# A nanobody on the strands of a bacterial cupin

How does a binder cover a surface where greasy and charged side chains lie side by side? On this bacterial cupin domain-containing protein, the site ran mostly along β-strands, with exposed isoleucines close to glutamates and lysines. A partner had to bury the hydrocarbon without stranding the charges.

The target sequence: MVIKFGNGEKRPDGSVSYPIKDHQSLLRHVAYRIVTPNQPFGPHEHEGDELWYILKGKAIVNIGGKISEVEEKDLIICPSGVSHGMSSDSEVLWLCIG

The starting nanobody: QVQLQESGGGLVQAGGSLRLSCAASGRTDIITVMAWFRQTPGKEREFVAAISRRWGITLYADSVKGRLTISRGNAKNTVSLQMNVLKPDDTAVYYCAAITHTGVTIEAYWGQGTQVTVSS

Modelled complex:
């Protein structure tokens, strides 16, 4: 099965949610997301591990009080139940997989 | 390794302002992020604000966004926290942190803390 970007659910902030629930995936969601200076992500907290992959840009993340610089091609692991957020002074394109 | 010295705490009335400062010394070359945390008695330290060393990118807790501003200080390896429109809920010991990232390991070095008390 292949899900084209154009067949995803586009949100007002420019993110795209891929419709994976009909695929019997163990994943809960897969989304292309955008962070901007005026639109940071989180902090959020929920059950289920989450992976973040940086497609473009530079950011600072806080994963359960562990704060780090991240940039293109970095992988961030957000463990279940741990608070997680991202901020940048520029546009960041990234995948959110959970 | 890394030593931190905080200053600028004190007593202030609600709606008032304070400016905290923190200077890092020692192995400052390994620092990637400077941050502020705060702690009230009987609770765990909570994140307040952070600033990236390489890019100056900032991150704020939702509870302080728009009222507190982290910035680099004038001196090298110095950060400030400008605290405006203070509320009694902001009363805490404020800790400066220098955060290092070596391989996959993220560690923090802590200052001694400075008391901020906001009266009603």
């Amino acid at each position: 099965m292949v899900i084209k970007f154009g067949n995803g659910e586009k949100r007002p902030d420019g993110s795209v949610s891929y419709p994976i629930k009909d695929h019997q995936s163990l994943l809960r969601h897969v989304a292309y997301r955008i962070v901007t200076p005026n639109q940071p992500f989180g902090p959020h907290e929920h059950e289920g591990d989450e992976l973040w992959y940086i497609l473009k840009g530079k950011a600072i993340v806080n994963i359960g009080g562990k704060i780090s610089e991240v940039e293109e091609k970095d992988l961030i692991i957000c463990p279940s139940g741990v608070s997680h957020g991202m901020s940048s002074d520029s546009e960041v394109l990234w995948l959110c997989i959970g | 390794q890394v030593q931190l010295q905080e200053s600028g705490g004190g007593l202030v009335q609600a709606g008032g302002s304070l400016r905290l400062s923190c200077a890092a010394s020692g192995r400052t070359d390994i620092i990637t992020v400077m941050a502020w945390f705060r702690q009230t008695p009987g609770k765990e330290r909570e994140f307040v604000a952070a600033i990236s060393r390489r890019w100056g990118i900032t991150l704020y807790a939702d509870s302080v966004k728009g009222r507190l501003t982290i910035s680099r200080g004038n001196a090298k390896n110095t950060v400030s926290l400008q605290m405006n429109v203070l509320k009694p809920d902001d009363t805490a010991v404020y800790y400066c942190a220098a955060i290092t990232h070596t391989g996959v390991t993220i560690e923090a070095y802590w200052g001694q803390g400075t008391q901020v008390t906001v009266s009603s």

All structures and outcomes here came from computation, and none was checked at the bench. Residues are numbered sequentially along each chain, without an antibody numbering scheme. Every swap was made in the nanobody, and each candidate was compared with the baseline, the best design up to that point.

## The CDR2 loop

We began with I51->N, at a CDR2 isoleucine that only grazed target I60. The swap was predicted to be severely damaging, and no reliable pose emerged. So faint a contact hardly explained this; the isoleucine may have supported the loop from within.

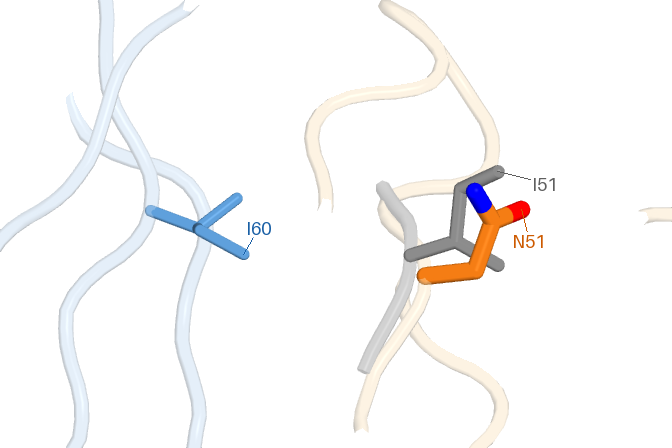
I51->N beside target I60, with the old side chain in gray, the new one in orange and target residues in blue. Each close-up shows one of several predicted models, with close polar atoms joined by dashes; the description keeps to bonds found in a majority of the models.

Further along came I57->K. This isoleucine lay against target K58, A59, I60, S88 and D89. The calculation strongly disfavored lysine and could not place the nanobody with confidence. Despite the nearby aspartate, a charged chain probably suited this partly hydrophobic surface poorly.

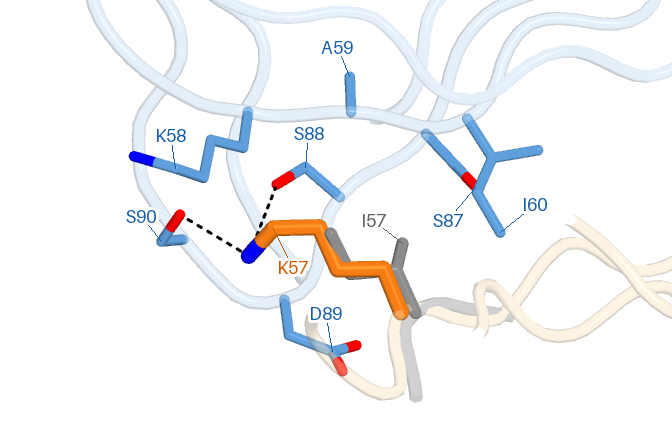
I57->K among target K58, A59, I60, S88 and D89.

R53->T changed a residue whose backbone hydrogen-bonded to target E69. This candidate was far inferior by the score, with no dependable pose. Threonine has the same backbone groups, so its branching close to the main chain may have disturbed the loop's shape.

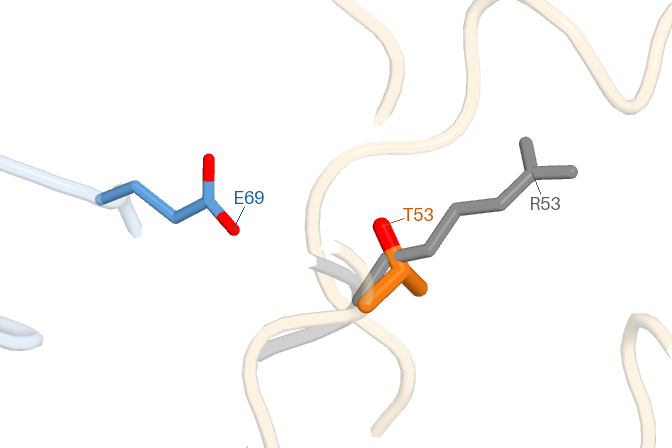
R53->T next to target E69.

The next candidate paired S52->D with H101->L. S52 touched and hydrogen-bonded to target E69, while H101, in CDR3, hydrogen-bonded to target S68. Together they were predicted to be very damaging, and the model settled on no clear arrangement. Aspartate could have repelled E69, and leucine's side chain cannot hydrogen-bond, but the two effects were not separated.

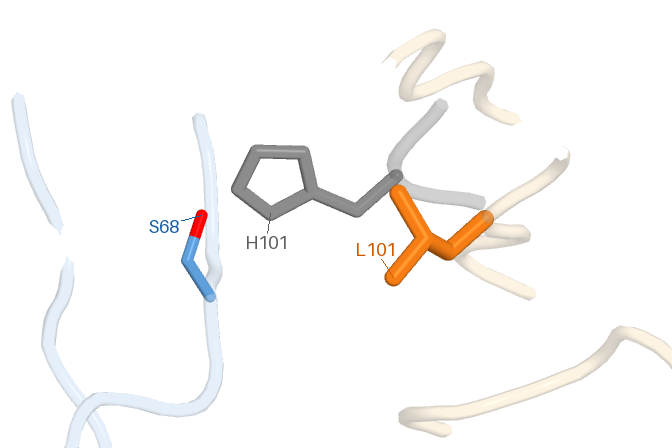
H101->L beside target S68.

## Along the strand from K66 to E71

In CDR3, I106->Y replaced an isoleucine resting on target K66. The calculation favored it, and it became the baseline. Tyrosine kept the K66 contact and added a hydrogen bond to the backbone of target I67. Its ring could plausibly lie along the lysine's hydrocarbon stem while its hydroxyl reached the strand.

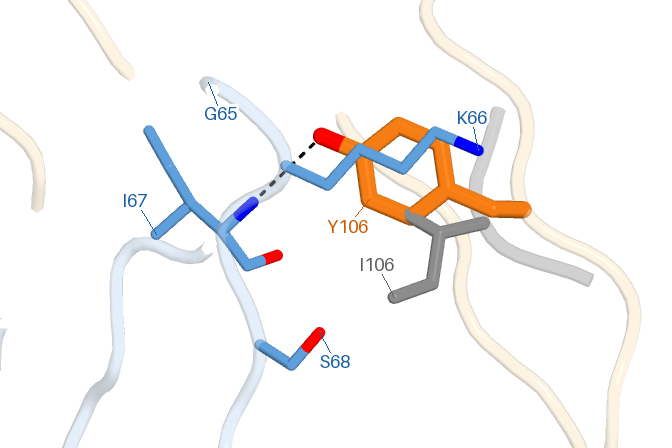
I106->Y with target G65, K66, I67 and S68.

Then came R54->T with Y106->S. Besides touching target E69 and bonding to it through the backbone, R54 formed salt bridges with E69 and E71; Y106 held target K66 and I67. By the score, the pair was far inferior. Threonine still hydrogen-bonded to E69, but the salt bridges vanished, and serine made no lasting contact. Losing either the charge or the reach could have been costly.

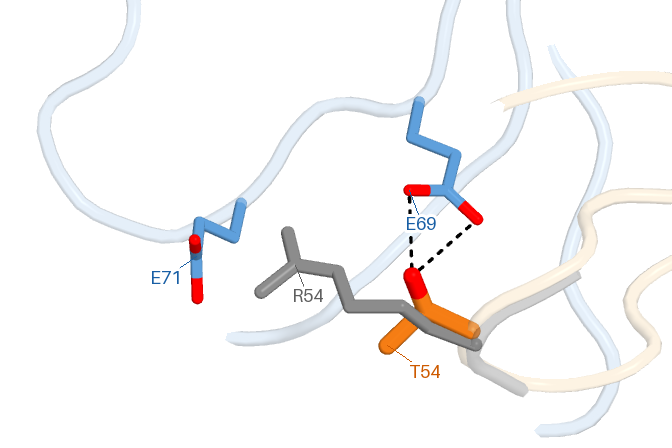
R54->T facing target E69 and E71.

A50->P and R53->E altered an alanine sitting on target I67 and the arginine whose backbone met E69. The combination was disfavored by the calculation. Proline touched both I60 and I67, and glutamate kept the backbone bond, but nanobody V33 lost I60 and framework F47 lost I67. Proline may have displaced its neighbors, or the added acid may have been unwelcome near E69.

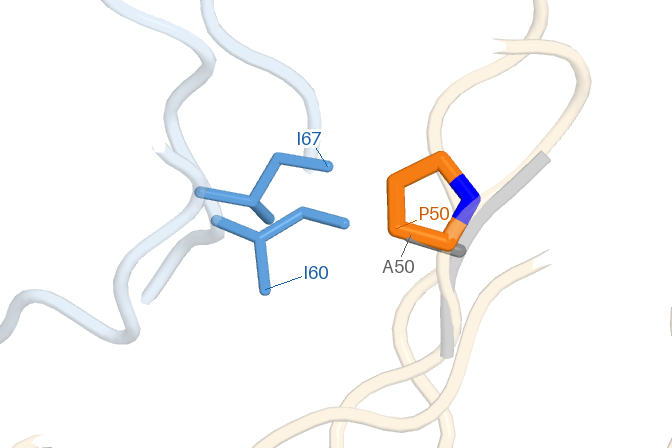
A50->P against target I60 and I67.

Next, V33->S was combined with H101->D. The CDR1 valine lay on target I60 and I67, and the histidine bonded to S68. This pair was predicted to be advantageous, and both swaps entered the baseline. Serine only brushed I60, I67 and E69, aspartate kept the S68 bond, and nanobody L59 gained contact with target V61. A smaller residue may have let the surfaces settle, or aspartate may have been the better partner for S68; neither swap was tried alone.

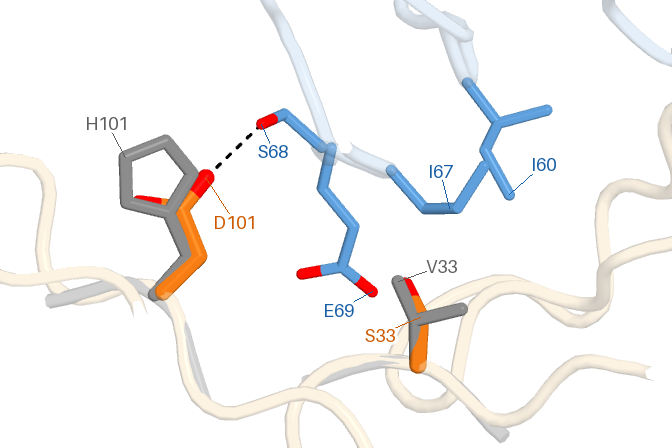
V33->S and H101->D with target I60, I67, S68 and E69.

D101->Y then replaced that aspartate, with its bond to target S68. The calculation heavily disfavored the change and gave no trustworthy pose. Histidine and aspartate had both fitted here, so tyrosine was probably too long to make the same bond.

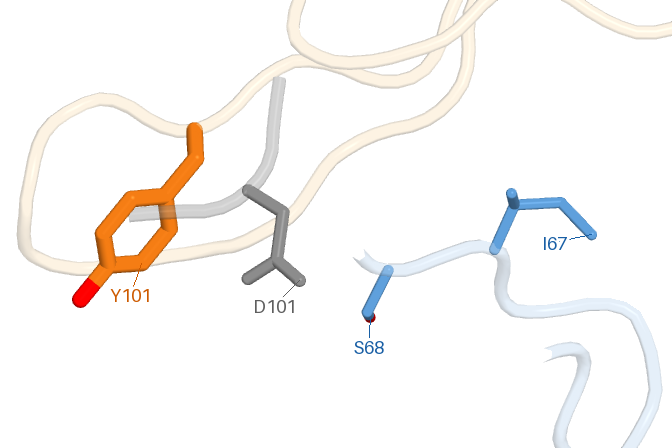
D101->Y near target I67 and S68.

## The surface around I60 and I67

L59->V shortened a CDR2 leucine that spanned target I60, V61, N62 and S87. The result was much inferior by the score. Valine retained I60 and S87 but lost V61 and N62, suggesting that it was too short to cover the patch.

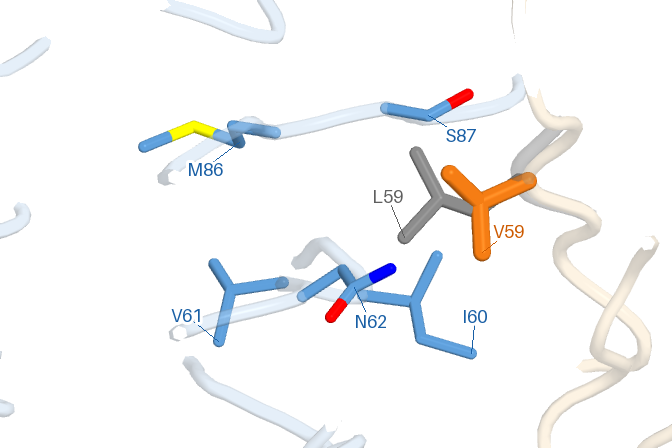
L59->V over target I60, V61, N62, M86 and S87.

R54->L and I57->L changed the arginine paired with target E69 and E71 and the isoleucine lying across K58 to I60, S88 and D89. The prediction was that this was damaging. L57 kept the same partners, whereas L54 scarcely reached E69, and the backbone bond from nanobody R53 to E69 gave way to one from W55. The missing salt bridges were a likely cause, though L57 could have contributed.

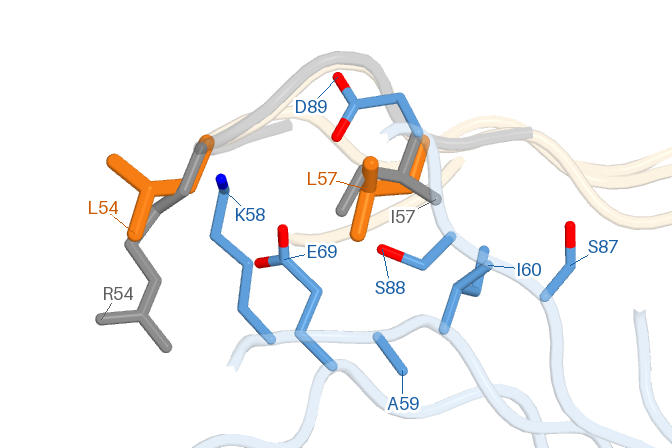
R54->L and I57->L with target K58, I60, E69, S88 and D89.

Another candidate joined S33->Y to I99->T. The serine lightly touched target I60, I67 and E69, and I99, in CDR3, leaned on I67. It was strongly disfavored by the calculation, which found no convincing pose. Tyrosine could have crowded the interface, while threonine offered less hydrocarbon to cover I67.

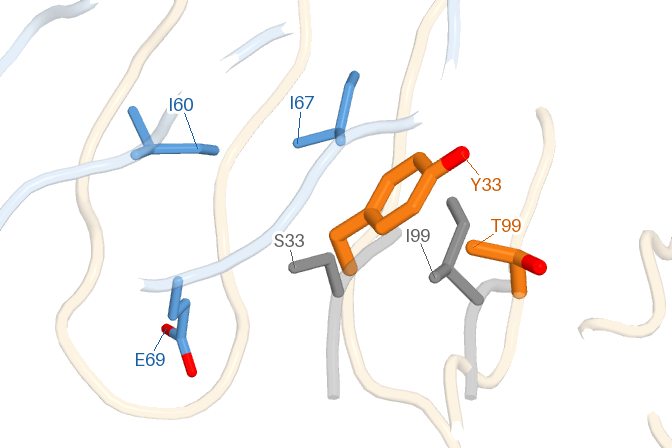
S33->Y and I99->T around target I60, I67 and E69.

A35->L enlarged a CDR1 residue that had no consistent contact with the target. The swap was predicted to be highly damaging. Leucine did reach target I67, but nanobody L59 lost I60 and V61, and framework D62 lost target P43. The extra bulk apparently wedged other parts of the interface apart.

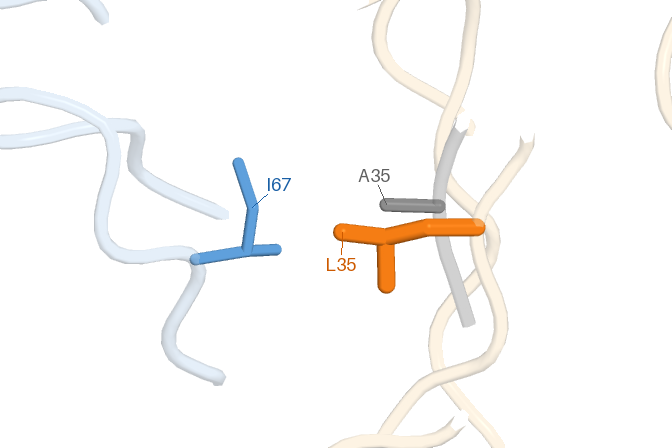
A35->L beside target I67.

S52->Y came with Y106->F, changing the serine bonded to target E69 and the tyrosine that lay on K66 and bonded to the I67 backbone. The score placed this candidate far below the baseline, and its pose was unresolved. A ring may not have fitted at 52, and phenylalanine lacked the hydroxyl at 106; either could have mattered.

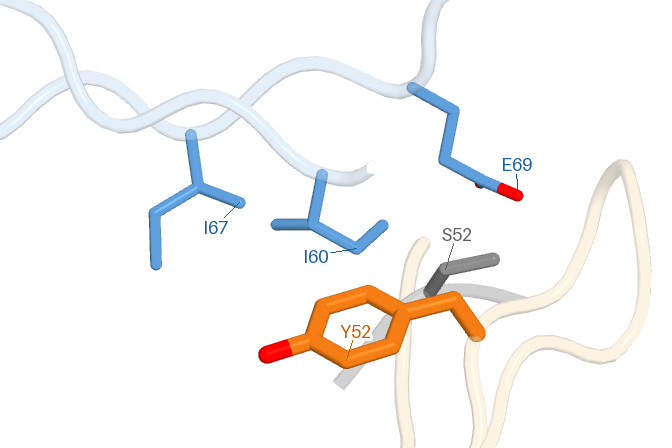
S52->Y near target I60, I67 and E69.

With I57->F, an aromatic ring took the place of the isoleucine on target K58, A59, I60, S88 and D89. The calculation disfavored it. All those partners remained, and nanobody S52 even gained I60, so the contacts did not explain the result. Perhaps isoleucine's shape simply fitted more closely.

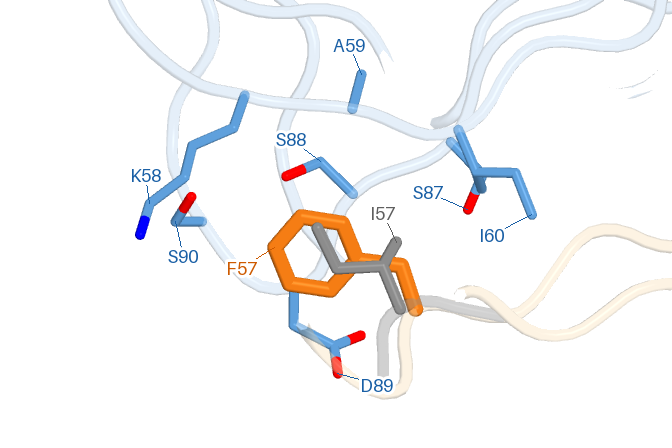
I57->F among target K58, A59, I60, S88 and D89.

## Where the loops meet the strands

R53->M and L59->I changed the arginine with a backbone bond to target E69 and the leucine over I60, V61, N62 and S87. This candidate was superior by the score, and both swaps were carried forward. Isoleucine traded N62 for the more hydrophobic M86, which may have improved the packing. Methionine only skimmed E69, and nanobody R54 no longer packed against that glutamate, though their salt bridge remained. Which swap helped was not established.

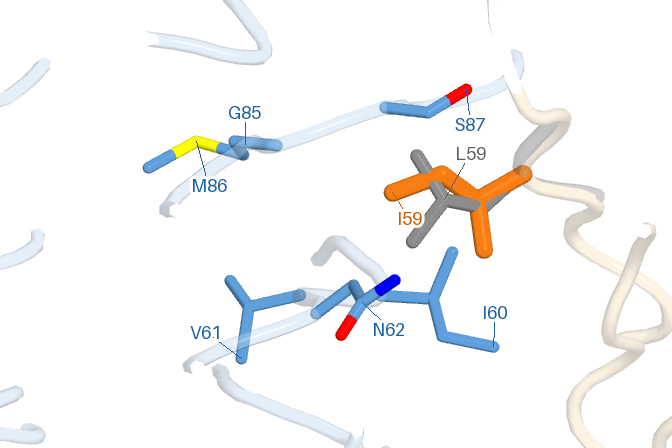
L59->I over target I60, V61, N62, M86 and S87.

S33->L revisited the serine that lay just within reach of target I60, I67 and E69. It was predicted to be severely damaging. Leucine pressed on those residues and S68, but nanobody F47 lost target N62, I57 lost A59, and R54 lost its backbone bond to E69. As at position 35, local bulk seemed to cost contacts elsewhere.

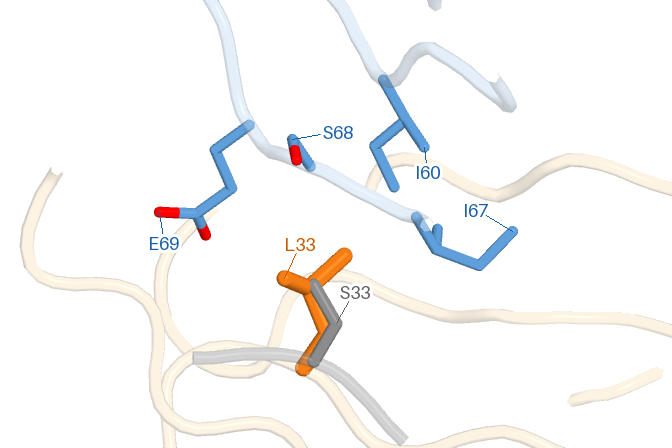
S33->L against target I60, I67, S68 and E69.

Y106->I restored the original residue in place of a tyrosine that now lay on target K66 and I67 and bonded to the I67 backbone. The reversal was inferior by the score. Isoleucine held no stable contact, and the backbone bond from nanobody R54 to E69 disappeared, as did the bond from D101 to S68. Tyrosine therefore appeared to steady the binder along this strand.

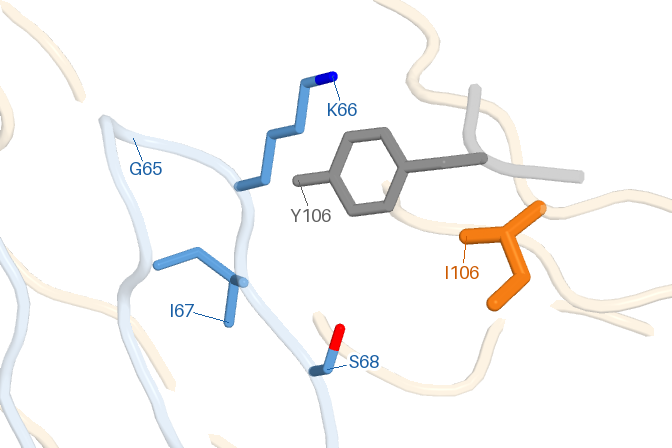
Y106->I with target G65, K66, I67 and S68.

W55->N and I57->Q replaced a CDR2 tryptophan covering target K58, E69, V70 and E71, and the isoleucine across K58 to I60, S88 and D89. The calculation strongly disfavored the pair and produced no credible pose. Polar amides probably could not replace so much hydrophobic surface, although the share of each swap was unknown.

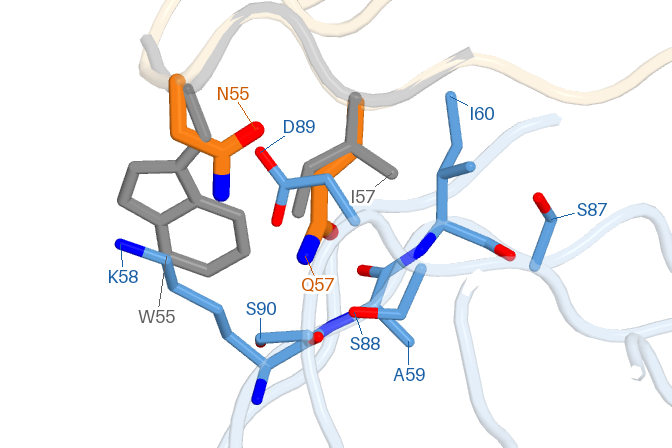
W55->N and I57->Q, laid onto the baseline's pose, with target K58, A59, I60, S88 and D89.

## What the site asked for

The best design carried V33->S, R53->M, L59->I, H101->D and I106->Y. It was far superior to the start by the score, and its interface was predicted with confidence.

Its sequence: QVQLQESGGGLVQAGGSLRLSCAASGRTDIITSMAWFRQTPGKEREFVAAISMRWGITIYADSVKGRLTISRGNAKNTVSLQMNVLKPDDTAVYYCAAITDTGVTYEAYWGQGTQVTVSS

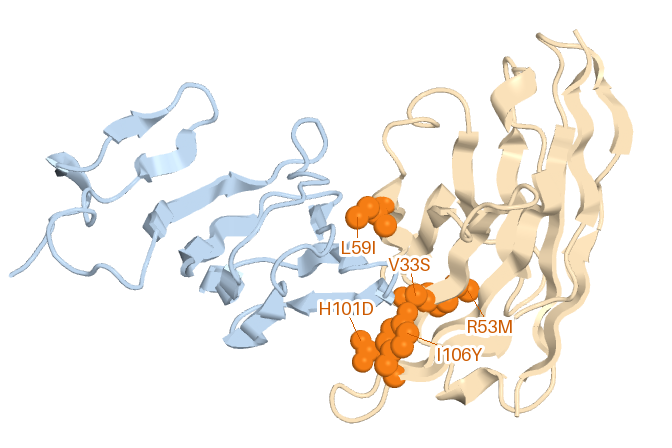
The final complex, with the target in pale blue, the nanobody in pale orange and side chains that differ from the start as orange spheres.

The predictions favored a closely fitted hydrophobic center. Nanobody I57 and I59 covered the region around target I60, while F47, A50 and I99 gathered on target I67 and W55 lay over K58 and V70. Isoleucine was preferred to lysine or phenylalanine at 57, and position 59 appeared to need more hydrocarbon than valine supplied.

Around that center, the predictions favored well-placed polar groups: serine at 52 for target E69, arginine at 54 for E69 and E71, and a compact hydrogen-bonding residue at 101 for S68. The evidence for 52, 54 and 55 came only from paired swaps. The clearest single gain was tyrosine at 106, lying on target K66 and bonding to the I67 backbone.

The calculations argued against bulk at 33 and 35, tyrosine at 101, asparagine at 51 and threonine at 53. Above all, they favored side chains that reached the target while leaving their neighbors' contacts in place.